# Side-chain replacements in a nanobody against a Streptomyces DUF3846 domain-containing protein

Target, the DUF3846 domain-containing protein: MPTLLQNGYALRVEPTGGFRLLDWDADTCPQDALGADQVRSVDLTTQLIMWTDELAVPLGLPANAPARQLLHAYQANPTPVCGVAVFTGSTRAGALLGLTEDQALMLVDRYFNRHRDVPRPRR

Starting nanobody, numbered sequentially along the chain: DVQLVESGGGLVQAGGSLRLSCAASGFNVRFLRDYWGRQAPGKGREWVSDIMVGNGKIYYASSVKGRFTISRDNAKNTLYLQMNNLKPEDTALYYCVKMVLSGYLITAVWGQGTQVTVSS

Computed backbone of the complex, before any changes:
């Protein structure tokens, strides 16, 4: 009988539009998920964090339109996102936590709803 | 790769019922979430209902709640939409969409659609 981890994922969003569901465990860190030495975080909610390469803008990395599209649910005027974005969860105390599968899919669904004219789920 | 085939559409009088099916074919992927959408002529696409494969949670658009029932056969990965008390405004091309995980990649796969026409 398969058993899914409750918070065992991160969502990696490519500037080119790829959405990748990464495994996340106690030894995983945002640096590895991004392939970056220094990372920058944005708290989107008390349970959701977006991570990017701290040097993405100075290095001129490409704009990440899919990730910026996801930010519309959380920010009235989303700032540009450059390079790869990784989404993770957090505890109320701010400790880093993976996403549940449901959390990751809700993020992907927000992109489909805005990009493809599909009505959003009620939740 | 995954291919979806919808069936069960047709012509029906107002007040009637239809049952739509969406059969999936293809090789090893993990199904994550299934949707029914529809598109009336000259209008944008409207999301009708979805079901989460993992936990079975279901959502409906307000225009169909109480009349339509979404379900899955998990063994066959076949998606269904039971449509009761059909109205002329339900006339549309109905299509299924499945979110799948292939390796690490999440993608959406779209069916071609099945036409539902409700006459007054």
């Amino acid at each position: 009988m398969p058993t899914l981890l409750q918070n065992g994922y991160a969502l990696r969003v490519e500037p080119t539009g790829g959405f990748r569901l990464l495994d996340w465990d106690a030894d995983t860190c945002p640096q590895d998920a991004l392939g970056a030495d220094q990372v920058r975080s944005v708290d989107l909610t008390t349970q959701l964090i977006m991570w990017t390469d701290e040097l993405a803008v100075p290095l001129g990395l490409p704009a990440n339109a899919p990730a910026r599209q996801l930010l519309h649910a959380y920010q009235a005027n989303p700032t540009p996102v450059c390079g790869v974005a990784v989404f993770t969860g957090s505890t109320r105390a701010g400790a880093l936590l993976g996403l549940t599968e449901d959390q990751a899919l809700m993020l992907v669904d927000r992109y489909f709803n805005r990009h493809r004219d599909v009505p959003r789920p009620r939740r | 790769d995954v291919q979806l085939v919808e069936s069960g559409g047709g012509l029906v009088q107002a007040g009637g019922s239809l049952r739509l099916s969406c059969a999936a074919s293809g090789f090893n992927v993990r199904f994550l979430r299934d949707y029914w959408g529809r598109q009336a002529p000259g209008k944008g696409r409207e999301w009708v209902s979805d079901i989460m494969v993992g936990n079975g949670k279901i959502y409906y658009a307000s225009s169909v709640k109480g009349r339509f029932t979404i379900s899955r056969d998990n063994a066959k990965n076949t998606l269904y939409l039971q449509m009761n008390n059909l109205k002329p405004e339900d006339t549309a091309l109905y299509y299924c969409v499945k979110m799948v995980l292939s390796g690490y990649l999440i993608t959406a796969v779209w069916g071609q659609g099945t036409q539902v026409t409700v006459s007054s």

All structures and outcomes here come from computed predictions, and none from measurement.

## Mutant 1: I106->W

The computed result for I106->W is weaker binding to the target. In the parent sequence, I106 of CDR3 lies against target L21 and V108 while its backbone hydrogen-bonds to that of target F19. With tryptophan, the binder cannot be placed reliably. The indole is probably too large for this hydrophobic spot and may pull the paired backbones apart.

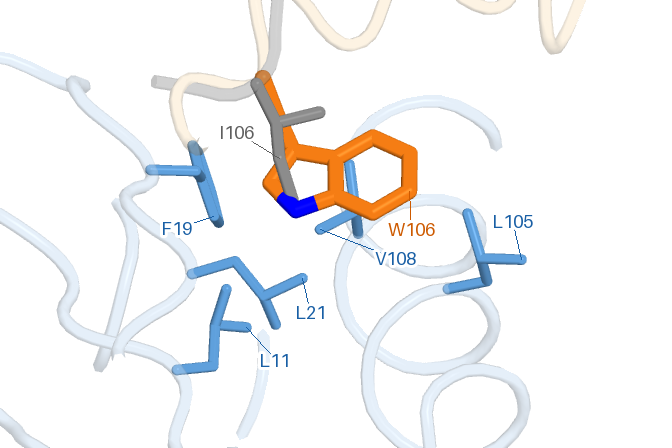
Binder I106->W, with the old side chain in gray, the new one in orange, and target L11, F19, L21, L105 and V108 in blue. These views use one predicted model apiece and draw its polar contacts as dashes; the text follows the consensus of the predictions, so the two can differ.

## Mutant 2: Y104->R

Once Y104->R is in the sequence, predicted affinity is about the same. Y104 in CDR3 holds target L21 through a hydrogen bond between backbones, which does not require a tyrosine ring. The arginine model is too uncertain to show contacts, but the tie suggests that neither side chain offers much over the other. The parent sequence stays.

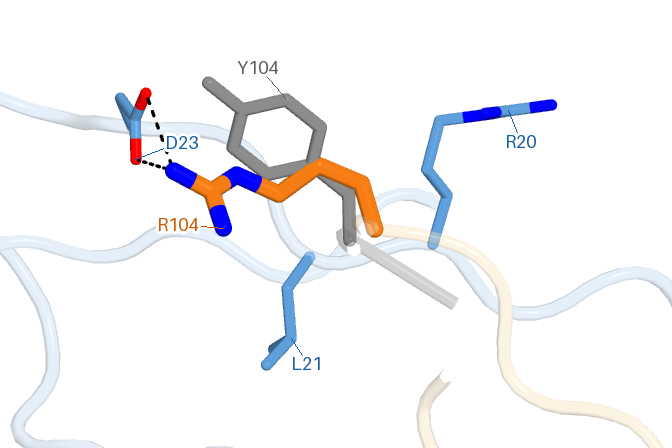
Binder Y104->R beside target R20, L21 and D23.

## Mutant 3: L32->Q

With L32->Q, the binder is expected to bind the target less readily. L32 in CDR1 rests on target L105, a hydrophobic residue on a helix. The mutant has no dependable docking geometry, so I can only infer that a polar amide, which is costly to strip of water, makes a poor partner for that leucine.

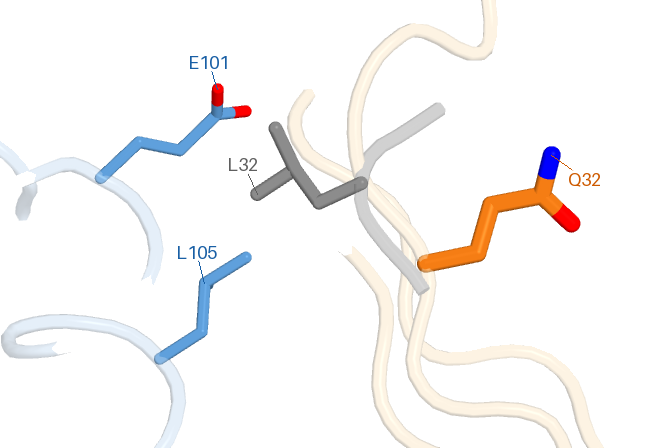
Binder L32->Q with target E101 and L105.

## Mutant 4: R30->Y

For R30->Y, the calculation gives weaker binding. R30 in CDR1 forms a salt bridge with target E101 and leans on target L4. Tyrosine could in principle cover the leucine, but it has no positive charge for the glutamate. That is the likely cost, although the mutant's position on the target is unresolved.

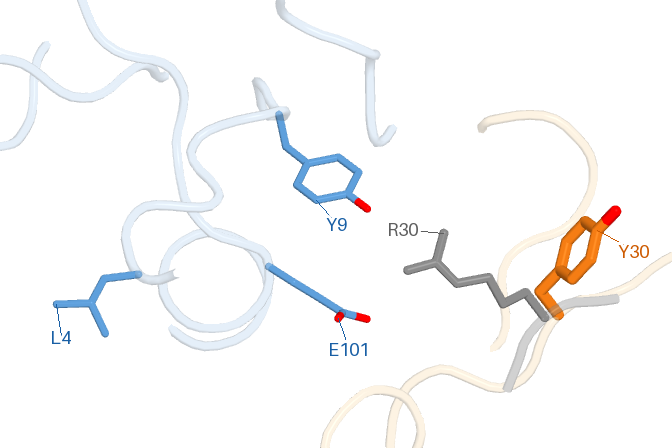
Binder R30->Y with target L4, Y9 and E101.

## Mutant 5: D34->E

With D34->E in place, modelled affinity is essentially unchanged. D34 in CDR1 has no consistent partner on the target, and glutamate keeps the charge while adding a methylene. A neutral result fits so conservative a replacement, though the mutant complex is poorly defined. Aspartate is retained.

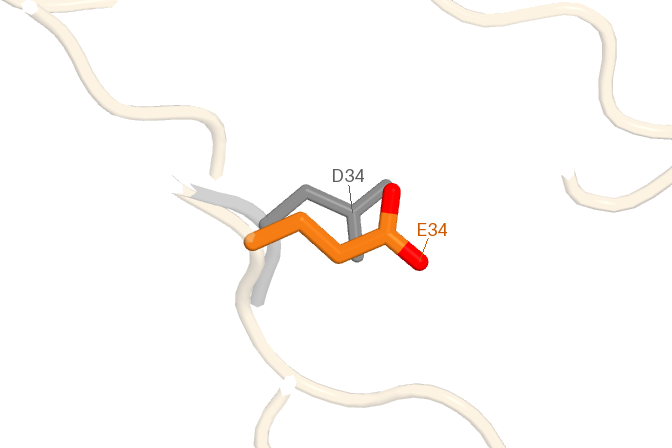
Binder D34->E, with no target residue near enough to draw.

## Mutant 6: L101->V

Carrying L101->V, the nanobody is predicted to bind less readily. L101 in CDR3 reaches L21 on a target strand. Valine is also hydrophobic but is a carbon shorter, so it may fail to span the gap. There is no trustworthy mutant structure in which to check this.

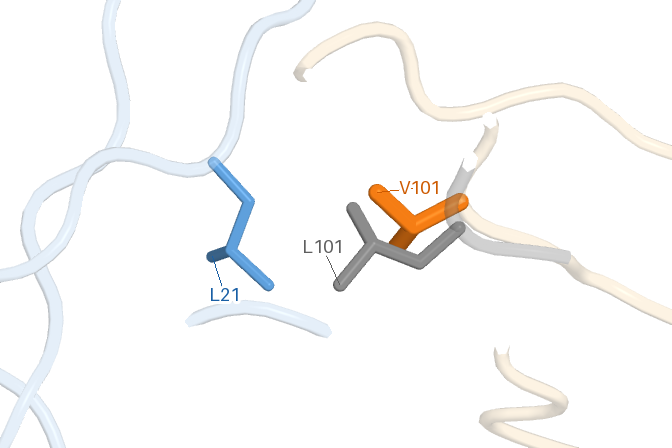
Binder L101->V next to target L21.

## Mutant 7: L32->V

Binding is computed to weaken with L32->V. This replacement keeps a nonpolar group at the CDR1 position facing target L105, yet it gives no well-defined complex. Since glutamine also loses here, I suspect the contact needs leucine's reach and shape as well as its hydrophobicity.

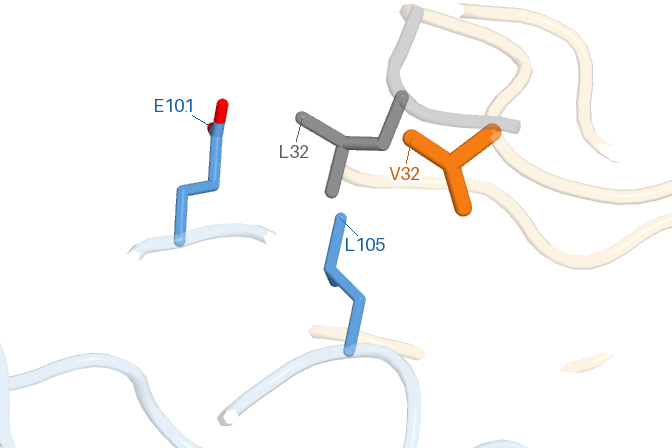
Binder L32->V with target E101 and L105.

## Mutant 8: L105->V

Once the binder has L105->V, its predicted affinity is lower. This CDR3 leucine only grazes target G18, F19 and R20, and the valine mutant cannot be positioned with any certainty. Such faint contacts do not really explain the loss.

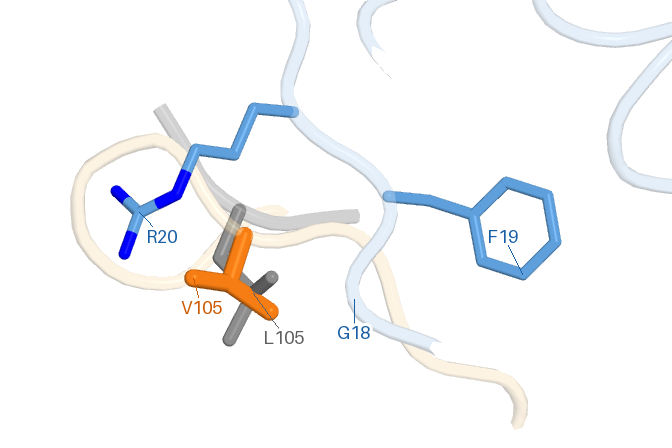
Binder L105->V alongside target G18, F19 and R20.

## Mutant 9: R30->H

The R30->H mutant is expected to engage the target less readily. It gives up the CDR1 arginine that touches target L4 and pairs with target E101, and its own contacts are undetermined. Histidine is shorter and mostly uncharged at neutral pH. Together with the tyrosine result, this points to a need for a long, positive side chain.

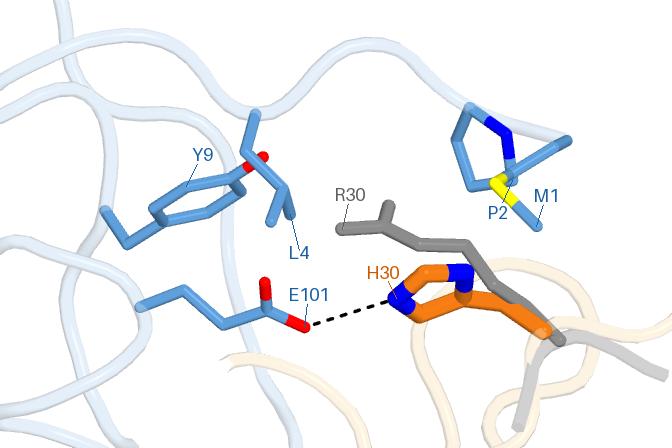
Binder R30->H with target M1, P2, L4, Y9 and E101.

## Mutant 10: Y104->D

For Y104->D, computed binding is far tighter. The backbone hydrogen bond to target L21 survives, and the side chain now has a partner too: the aspartate lies against target R20 and forms a salt bridge with it. Next door, binder L105 also settles against that arginine.

Charge complementarity probably secures this stretch of CDR3 along the target strand, something neither tyrosine nor arginine could supply. This mutant becomes the parent sequence.

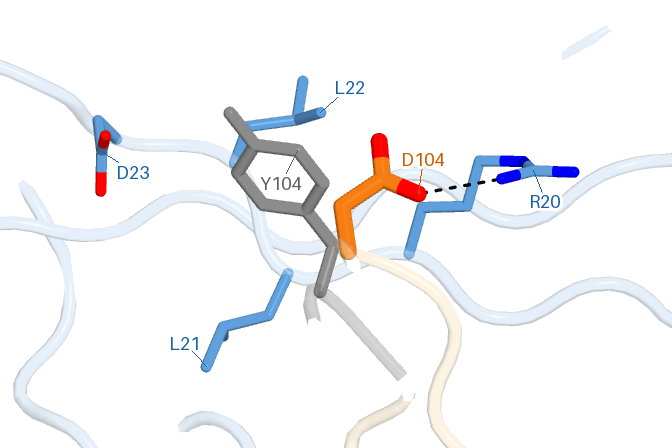
Binder Y104->D with target R20, L21, L22 and D23.

## Mutant 11: L105->F

With L105->F in the binder, affinity is predicted to fall. In the new parent sequence this leucine sits against target G18 and R20, and phenylalanine meets the same residues, so the contacts leave the difference unexplained. A smaller and a larger side chain have each lost to leucine, albeit in different backgrounds, which suggests a preference for its shape.

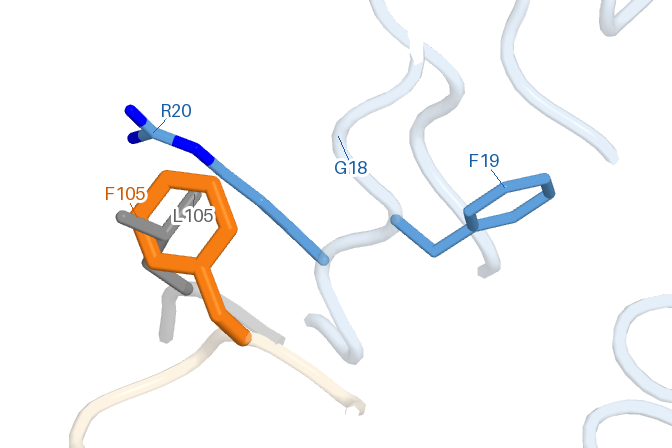
Binder L105->F alongside target G18, F19 and R20.

## Mutant 12: Y59->P

Given Y59->P, the modelled nanobody binds less readily. Neither residue keeps a regular contact with the target from this CDR2 position, but the binder shifts on the target. The effect may be indirect: proline restricts the backbone and lacks an amide hydrogen, so it could distort the structure that supports CDR2.

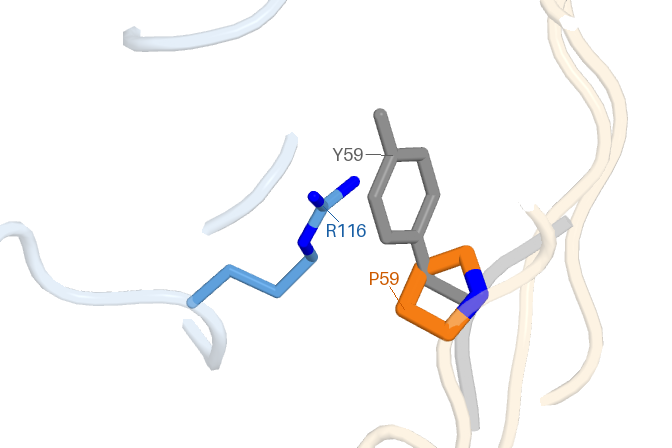
Binder Y59->P near target R116, with the old binder superimposed on the new pose.

## Mutant 13: D104->K

The calculation for D104->K gives far weaker binding. Binder D104 pairs with target R20, beside the backbone hydrogen bond to target L21, whereas the lysine mutant finds no convincing arrangement. Reversing the charge removes the acidic half of the salt bridge and presumably adds repulsion from the arginine.

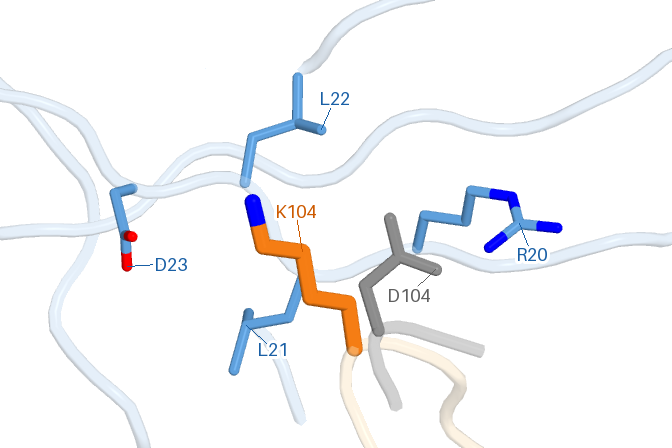
Binder D104->K with target R20, L21, L22 and D23.

## Mutant 14: D104->W

Once D104->W is introduced, expected affinity is far lower. Tryptophan can stack on arginine, but no reliable complex emerges to suggest that it does so with target R20. Aromatic and basic residues at binder position 104 all trail aspartate, so the missing negative charge is the simplest common explanation, though aspartate's small size may also matter.

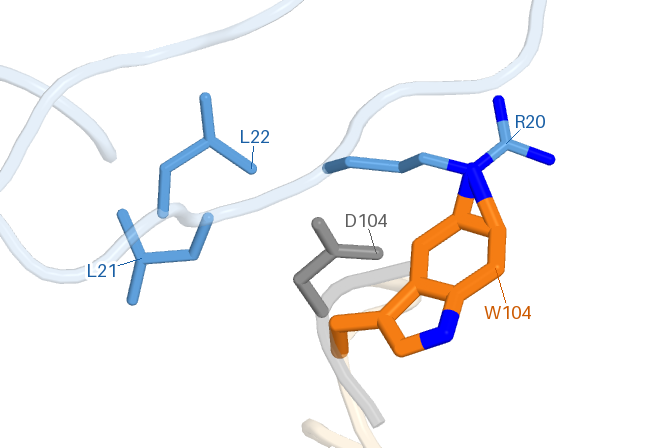
Binder D104->W with target R20, L21 and L22.

## Mutant 15: R33->K

With R33->K, the binder is predicted to bind the target more readily. At this CDR1 position, arginine and lysine both lie against target D109 and form a salt bridge with it. The lysine also comes near target R120, a like charge that should be unfavorable if anything, so the contacts do not account for the gain. Perhaps the compact amine fits better than the broad guanidinium. K33 joins D104 in the parent sequence.

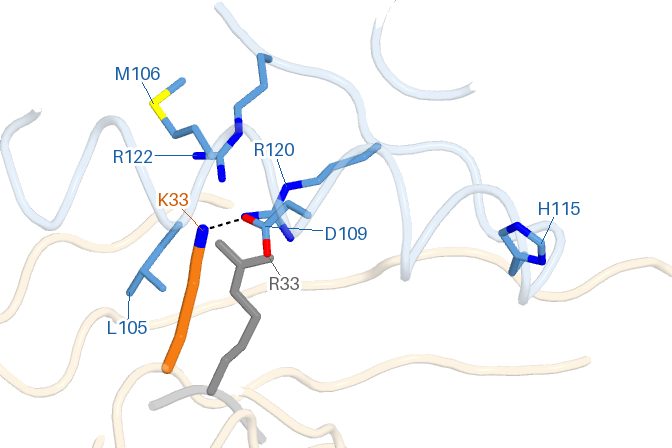
Binder R33->K with target L105, M106, D109, H115, R120 and R122.

## Mutant 16: M99->Y

Binding is computed to be far tighter with M99->Y. In the parent sequence, M99 of CDR3 touches target V108. Tyrosine spreads across target V108, D109 and F112 and hydrogen-bonds to that aspartate. A ring tipped with a hydroxyl seems well suited to a helix face that mixes hydrophobic and acidic groups.

The binder also repositions. Its K33 now meets target L105, while coming close to the like charge of target R116, and its Y35 hydrogen-bonds to the backbone of target F112. Binder I106 loses its packing against target F19 but keeps the backbone hydrogen bond. Some of the gain may come from this rearrangement, and the replacement is kept.

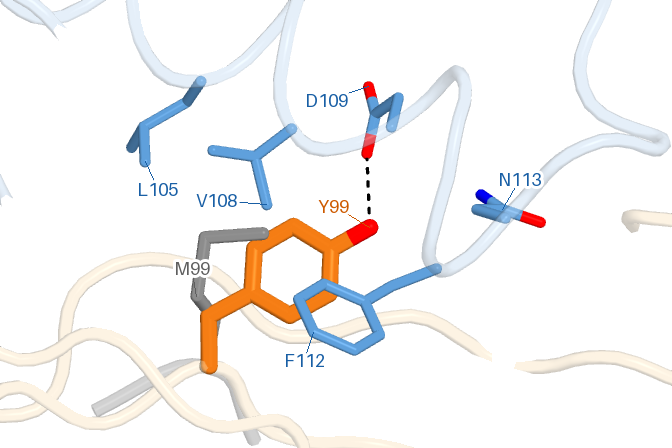
Binder M99->Y with target L105, V108, D109, F112 and N113.

## R33->K, M99->Y and Y104->D together

The best design overall carries these three replacements. Its interface is modelled with confidence, and its predicted binding is far better than that of the starting nanobody.

Final sequence: DVQLVESGGGLVQAGGSLRLSCAASGFNVRFLKDYWGRQAPGKGREWVSDIMVGNGKIYYASSVKGRFTISRDNAKNTLYLQMNNLKPEDTALYYCVKYVLSGDLITAVWGQGTQVTVSS

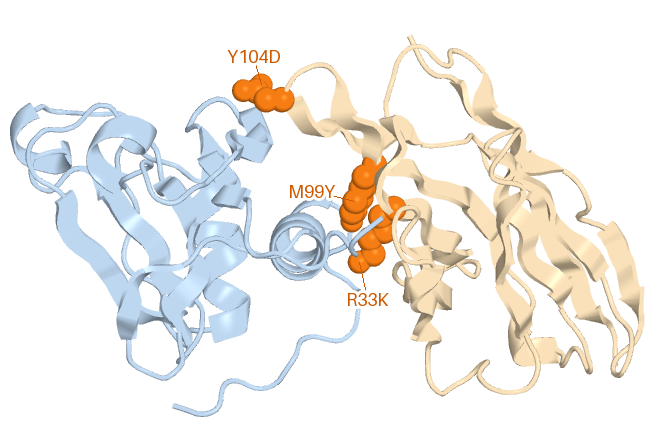
The whole final complex, with the target in pale blue, the binder in pale orange, and binder K33, Y99 and D104 as orange spheres.

The predictions favor a binder that engages both a strand and a helix of this target. Along the strand, binder positions 104 and 106 pair their backbones with target L21 and F19. Position 104 does best with aspartate, opposite target R20. Around it, medium-sized aliphatic residues are preferred: binder L101 on target L21, binder L105 on target G18 and R20, and binder I106 on target L21 and V108.

On the helix, the favored binder matches acids with bases and covers the hydrophobic residues between them. Binder R30 pairs with target E101, and lysine is preferred to arginine at binder position 33, opposite target D109. Binder L32 covers target L105, while binder Y99 offers a ring to target V108 and F112 and a hydrogen bond to target D109. The final model also has binder M52, N55 and K57 around target D102, and binder W47, D50 and Y59 around target R116, though of these only position 59 is varied.

In the binder, the predictions argue against aromatic or basic residues at 104, tyrosine or histidine at 30, a polar or shorter residue at 32, and valine at 101. They likewise disfavor a smaller or larger substitute for leucine at 105, the bulk of tryptophan at 106, and proline at 59.